The target is a bacterial protein annotated as a putative multidrug export ATP-binding/permease protein.

Target sequence: MFLFDATIRENIAYGKAGATDGDIERAARMANIHDFIMELPDGYDTEVGERGVKLSGGQKQRVAIARVFLKDPPVLVFDEATSSLDNESESLIQEAMFRLSENRTTIIIAHRLSTVRHVDTIYVMRSGEIVEEGTHEALLAQDGYYAQLYARGGF

Starting binder: RPRPIYILAFEEEGESDPNTWARPFRSREEAEEFARGLRRFVRRVRRKDPDLEARVEVRGNKVILHVRRIER

Predicted complex (target, then binder):
């Protein structure tokens, strides 16, 4: 997920033509990014992207999640961002992602074990094969490839 | 309802469309290997959610996944 060279408002509004400022704010709140935006001197009118204010990876991801809240798709696919996340950003992103997934089929291509431990079914892929399938607890009990990845501190 | 989550992902910025995922790999061989696993994953998800339609394609060294819900 990436940001256009535009304002934060415009980046969020990309999800829905004709979105009102109220819609954009609501989406930002659901994505846990509204408070951060309001700490910026220019708020939602802050320029971002390559030539604007540089957002962290976690902030970029939450802006992208807000975009998806506005689009409101019946099915979605996520690829988790990997770079520059602290523990606070990780928690905020996970809350937003699980909130987004409550009423829709969600496919997450995950690289963080903290993300996957709260879901009903994890599929573990190795070399083009699905080698394990189950809950976090079941996969740990099997002591296989997933457990080895977990012991190494995640993906 | 079921929220299937799987697999290791490499860092890459993808497309903005939430129904489409795309990722370049270092070679076509790596892309095709990932695509095989992704097709197996999609097959398992579709057994649990038969209204989900999904297509995996390899274009050069890029894997593309497109999903949509079939309306009944």
């Amino acid at each position: 997920m990436f940001l256009f060279d535009a304002t934060i408002r415009e980046n969020i509004a990309y999800g829905k033509a004709g979105a009102t400022d109220g819609d954009i704010e609501r989406a930002a709140r659901m994505a846990n990014i509204h408070d951060f935006i309001m700490e910026l001197p220019d708020g939602y009118d802050t320029e971002v992207g390559e030539r604007g204010v540089k957002l962290s990876g976690g902030q970029k991801q939450r802006v992208a999640i807000a975009r998806v809240f506005l689009k409101d798709p019946p099915v979605l696919v996520f690829d988790e961002a990997t770079s520059s996340l602290d523990n606070e950003s990780e928690s905020l992103i996970q809350e937003a992602m699980f909130r987004l997934s409550e009423n829709r089929t969600t496919i997450i291509i995950a690289h963080r074990l903290s993300t996957v431990r709260h879901v009903d079914t994890i599929y573990v892929m190795r070399s083009g094969e699905i080698v394990e399938e189950g809950t976090h607890e079941a996969l740990l009990a099997q002591d296989g490839y997933y457990a080895q990845l977990y012991a190494r501190g995640g993906f | 309802r079921p929220r299937p989550i799987y697999i290791l992902a490499f860092e890459e910025e993808g497309e903005s469309d939430p129904n489409t995922w795309a990722r370049p790999f270092r070679s076509r061989e790596e892309a095709e290997e990932f695509a095989r696993g992704l097709r197996r994953f999609v097959r398992r998800v579709r057994r649990k959610d038969p209204d989900l339609e999904a297509r995996v394609e390899v274009r050069g060294n890029k894997v593309i996944l497109h999903v949509r819900r079939i309306e009944r």

Every structure here is a computed model of target and binder together, and every binding outcome is a prediction drawn from those models rather than a measurement.

We begin with A9S, in the binder's first strand, and predicted affinity holds about level. The alanine only grazes target A110, while serine hydrogen-bonds to that residue's backbone. The extra bond brings no evident benefit, so the starting binder remains our working design.

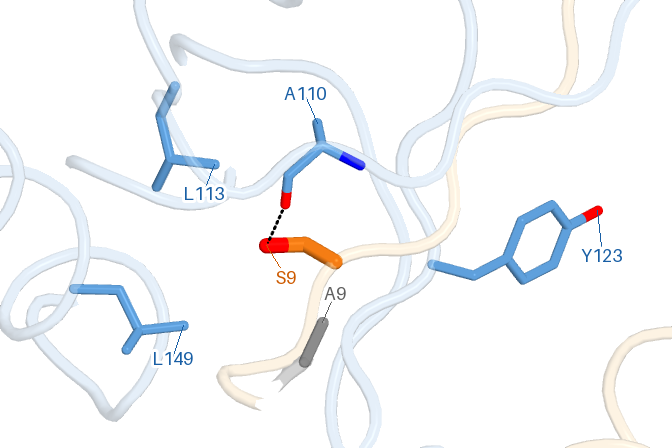
A9S near target A110, L113 and Y123, with the old side chain gray, the new one orange and target residues blue. Throughout, dashed lines are the polar contacts of just the one model drawn; the discussion ignores those that don't recur across predictions.

Trial two pairs E12G with F41R and is predicted to impair binding. Loop residue E12 has no stable partner, but F41, in the binder's helix, rests against target I107 and Y123. The variant cannot be placed reliably. A charge may suit that nonpolar patch poorly, though the glycine could also contribute.

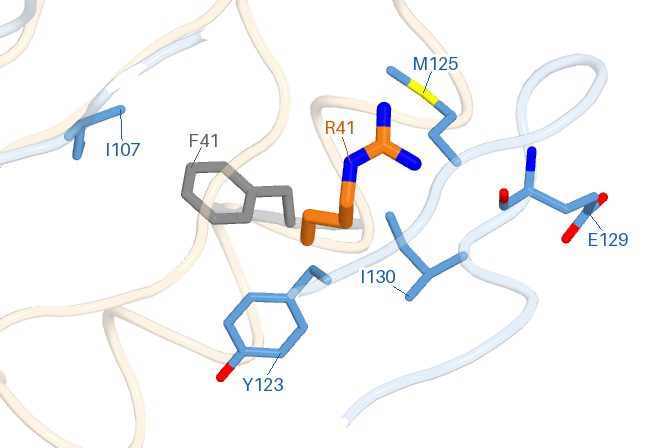
F41R overlaid on the earlier pose, near target I107 and Y123.

With F10W, in the first strand, predicted affinity hardly moves. Phenylalanine makes no lasting contact, whereas tryptophan leans on target M125 and pairs its backbone with A110. These gains do not earn it a place.

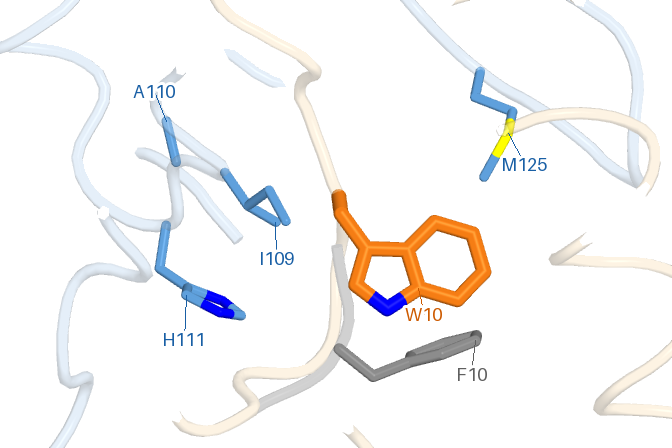
F10W beside target A110, H111 and M125.

Next come A9V and F10T together, and predicted affinity rises sharply. Where alanine only brushed the target, valine nestles against its I122, V124 and F155 and forms backbone hydrogen bonds with Y123 and M125. Threonine touches target M125 and bonds through its backbone to A110 and H111. Both residues are branched at the beta carbon and favor extended strands, which may help this segment pair with the target on both sides. We cannot divide the credit, and both enter the working design.

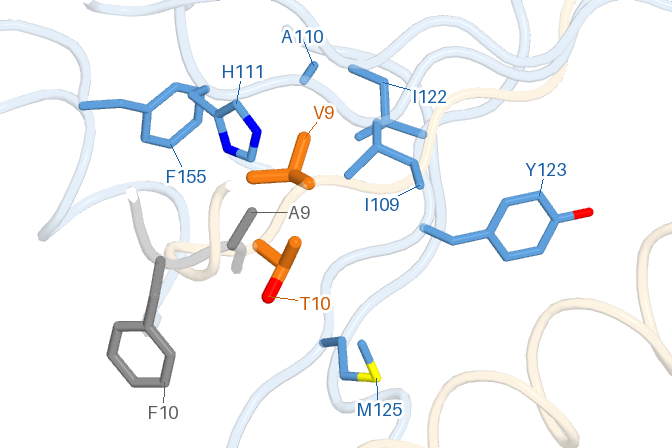
A9V and F10T among target A110, H111, I122, Y123 and F155.

I7F with E11D is predicted to impair binding severely. In the first strand, I7 sits against target I108, V116 and V119 and pairs with the Y123 backbone; phenylalanine keeps only glancing contacts. The shorter acid at loop position 11 loses a hydrogen bond to the target. The ring may be too bulky for its site, but it is not tested alone.

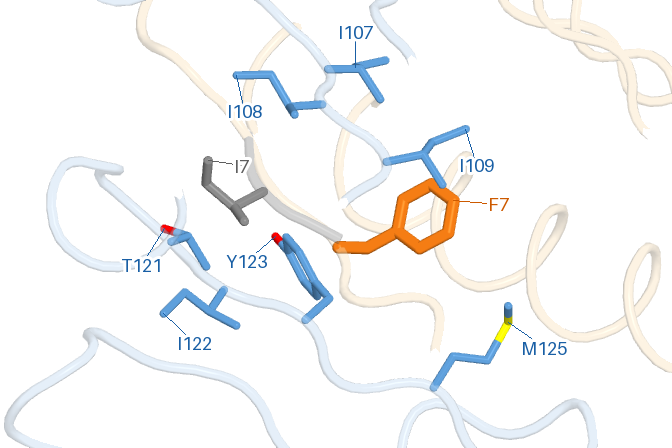
I7F near target I108, T121 and Y123.

E12L, in the same loop, lowers predicted affinity. Both side chains merely skim target D79 and H111, so the contacts offer little explanation. We keep the glutamate.

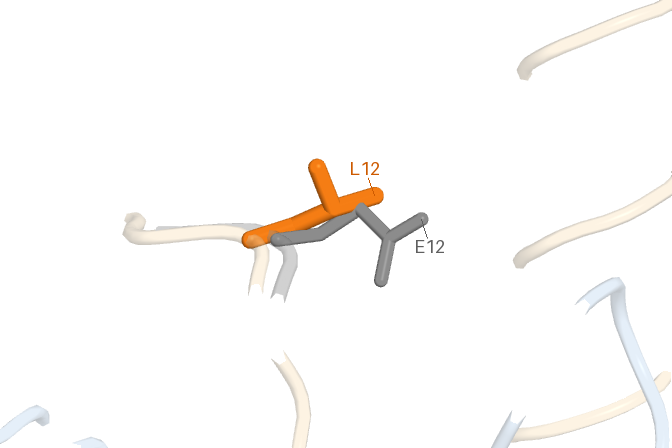
E12L, with no target residue close enough to be drawn.

Trial seven combines Y6K and R40F, and predicted affinity falls steeply. In the working design, strand residue Y6 lies against target T105 and I107 and pairs with the T106 and I108 backbones. Helix residue R40 forms a salt bridge with target E129 and a hydrogen bond to G128. The variant has no dependable pose, so we cannot say which interactions survive.

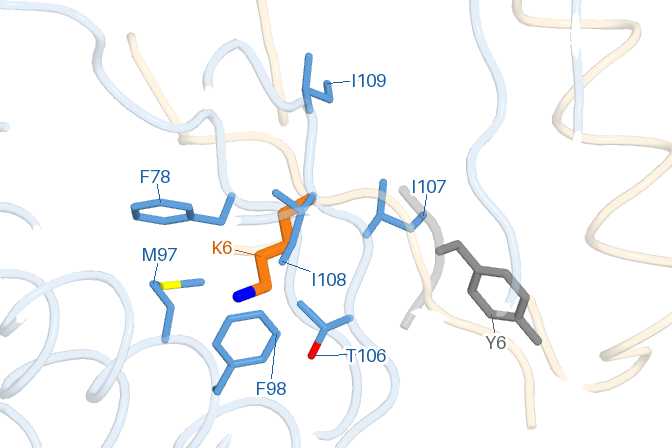
Y6K overlaid on the earlier pose, near target T106, I107 and I108.

R40F returns alongside R69Y, a combination predicted to impair binding. Phenylalanine trades the salt bridge and hydrogen bond for contact with target I130. In the binder's last strand, tyrosine touches target V75 and T105 but loses the arginine's hydrogen bond to T105. The lost polar bonds may be the cost. Since R40F can be placed here, suspicion for the previous trial leans toward Y6K.

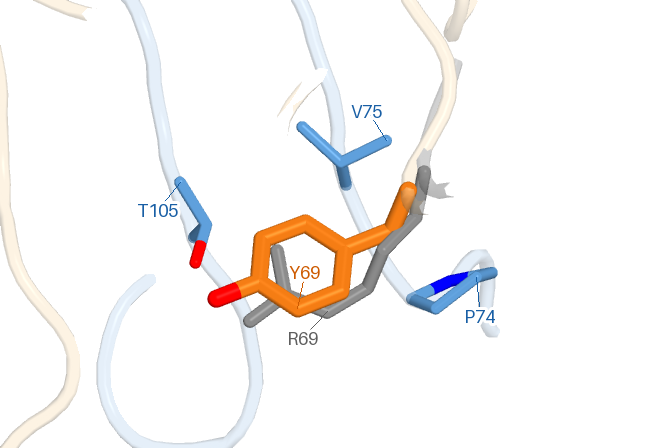
R69Y beside target P74, V75 and T105.

K48Q, in the helix, leaves predicted binding essentially unchanged. Lysine hydrogen-bonds to target T121 and Y123, and glutamine keeps the bond to Y123. A neutral polar group seems adequate, but lysine stays.

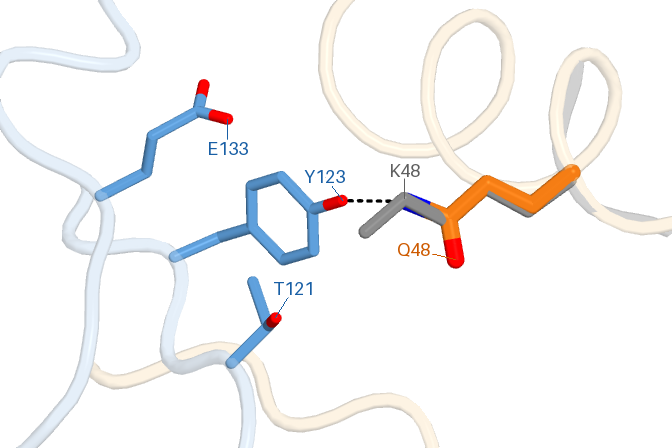
K48Q near target T121, Y123 and E133.

Now take E13R with G37N, for which predicted affinity drops a long way. Loop residue E13 hydrogen-bonds to the side chain and backbone of target T82; arginine still touches T82 and H111 but makes neither bond. In the helix, G37 bonds backbone to backbone with target G128, a close approach that asparagine may crowd even while bonding to G128 itself. Binder V9 also loses contact with target I122 and V124. Either change could be responsible.

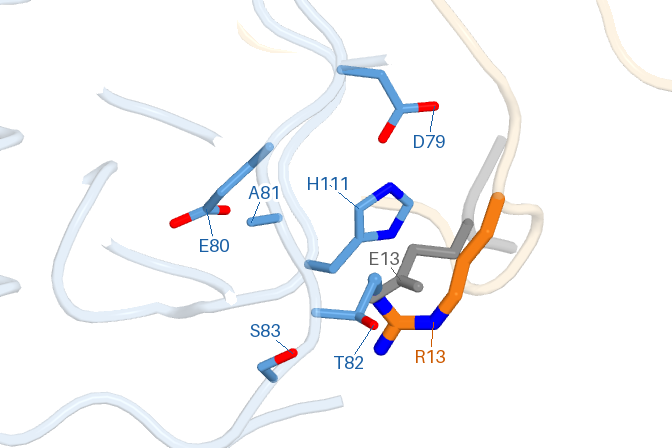
E13R near target D79, T82 and H111.

P2E, near the binder's amino terminus, makes no appreciable difference to predicted affinity. Proline scarcely reaches target E102 and glutamate finds no regular partner, as we might expect at the fringe of an interface. The working design stands.

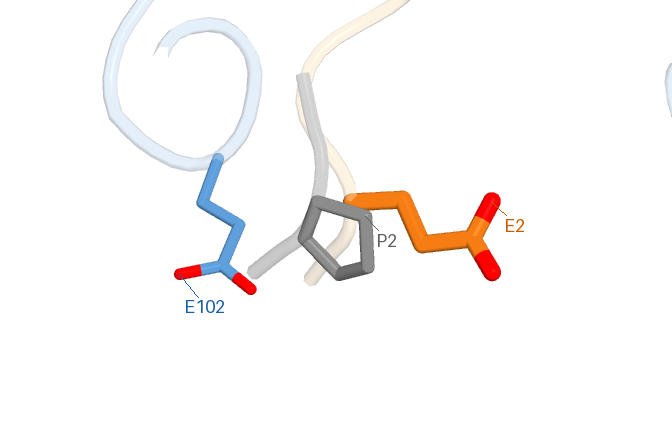
P2E beside target E102.

The helix changes E33R and L38A are also predicted to be about neutral. Position 33 touches target S127 with either charge, and position 38 only brushes M125 at either size. Neither side chain seems critical, and neither change is kept.

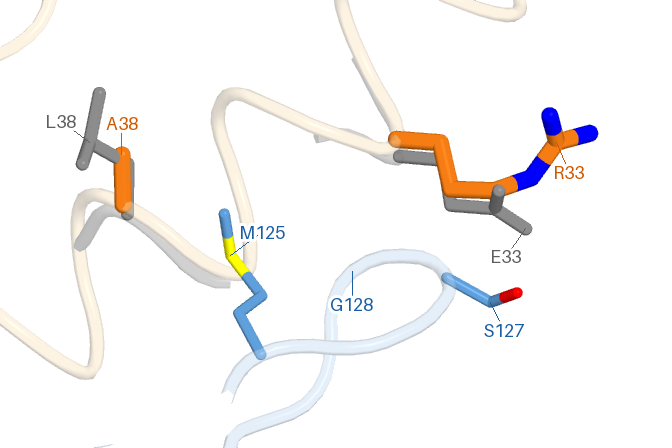
E33R and L38A near target M125, S127 and G128.

For L8E with E13D, the prediction is a large fall in affinity. Strand residue L8 pairs with the backbones of target I108 and A110 and lies against Y123 and M125, all of which glutamate loses or reduces to a graze. The shorter aspartate gives up the bonds to target T82. The whole binder shifts, and its I5 leaves target F98 and S101. A charge in the middle of this nonpolar strand is a plausible cause, although position 13 changes too.

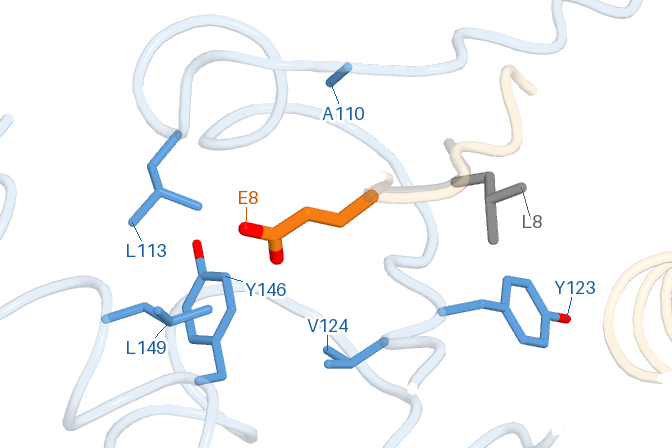
L8E near target A110, Y123 and V124, with the old binder overlaid on the new pose.

R3Y, in the amino-terminal loop, is predicted to improve binding. Tyrosine touches the same target residues as arginine: E102, N103 and R104. Elsewhere, binder L8 gains contact with target I109, and binder E11 trades a hydrogen bond for contact with F155. The flat ring may settle better here than a flexible side chain, though the contacts do not establish why. Y3 joins the working design.

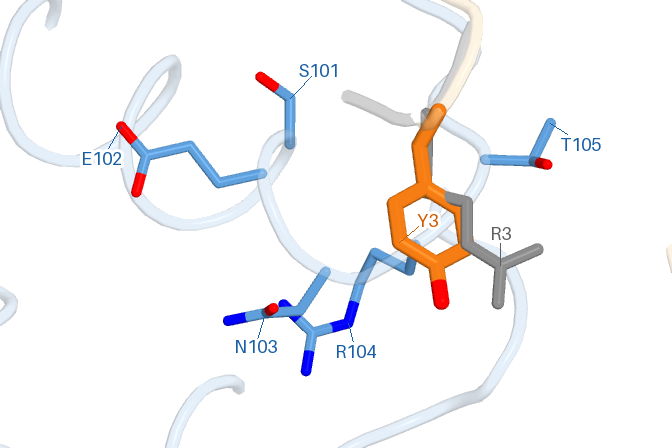
R3Y beside target E102, N103 and R104.

P18G with R40E leaves predicted affinity about where it is. Glycine gives up the proline's loop contacts with target V68, K71 and P73 but keeps the backbone bond to V77. Glutamate loses the salt bridge to target E129 and touches I130, as binder F41 now does too. That salt bridge therefore seems dispensable, at least in this combination. We carry neither change forward.

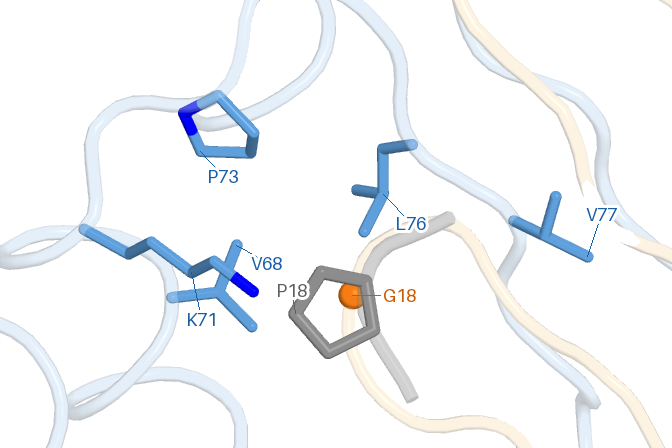
P18G near target V68, K71, P73 and V77.

With I7A and K48R, predicted affinity rises. Alanine loses contact with target I108 but retains V116, V119 and the backbone bond to Y123. It also pairs with the target's T121 backbone, as does binder I5, so a smaller side chain may let the strands draw closer. Arginine gives up the lysine's bond to target T121, keeps Y123 and adds a salt bridge to E133. Both changes enter the working design, with their separate effects unknown.

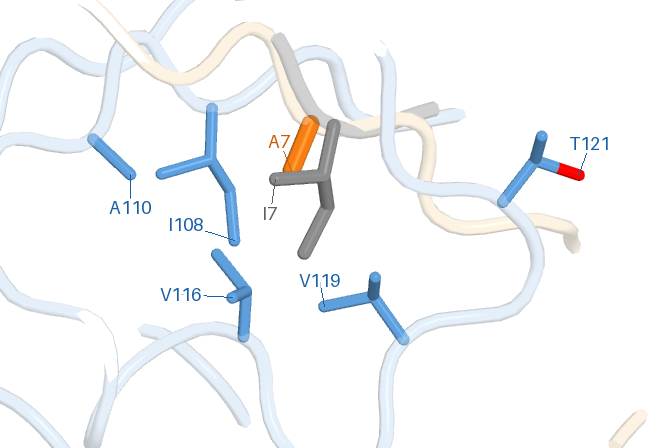
I7A among target I108, V116, V119 and T121.

R1L with V67K is predicted to impair binding greatly. Terminal R1 hydrogen-bonds to the backbone of target H118 and forms a salt bridge with D120, and leucine does neither. In the last strand, V67 meets target V75, V77 and I107; lysine loses I107 and brings a charge to this greasy patch. Either could hurt, and both are left behind.

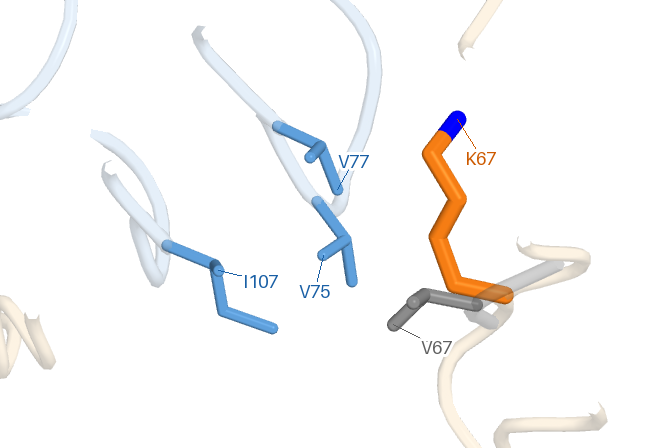
V67K beside target V75, V77 and I107.

The best design overall carries R3Y, I7A, A9V, F10T and K48R, and its predicted binding is far stronger than that of the start, with a confidently modeled interface.

Final binder: RPYPIYALVTEEEGESDPNTWARPFRSREEAEEFARGLRRFVRRVRRRDPDLEARVEVRGNKVILHVRRIER

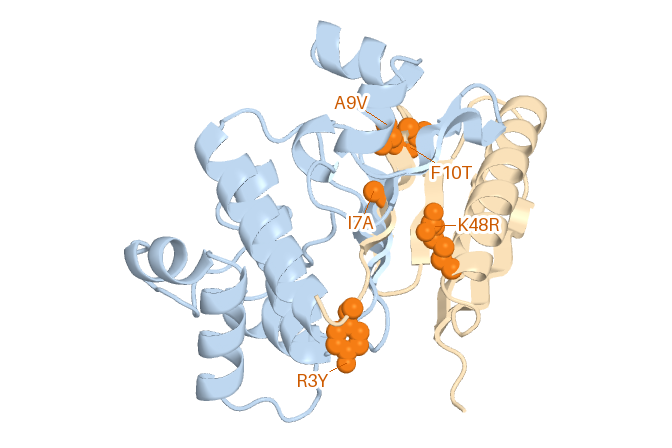
The final complex, with the target pale blue, the binder pale orange and side chains that differ from the start as orange spheres.

So what does this target want? Above all, the predictions favor a binder strand, roughly positions 4 to 10, that pairs with target T106 to A110 on one side and D120 to M125 on the other. Along it they favor nonpolar I5 and L8, aromatic Y6, a small residue at 7, and valine and threonine at 9 and 10, with tyrosine just ahead at 3.

Around that strand, the favored design keeps F41 and V67 on the nonpolar surface near target I107, glycine at 37 against G128, and E13 bonded to T82. Its arginines at 1 and 48 reach the target's D120 and E133. Positions 2, 18, 33 and 38 appear more forgiving.

The predictions argue against charges at 6, 8, 41 and 67, a bulky ring at 7, and giving up the polar bonds at 1, 13 and 69, though each of these warnings comes from paired changes. Leucine at 12 is disfavored on its own, and an added contact does not by itself guarantee higher predicted affinity.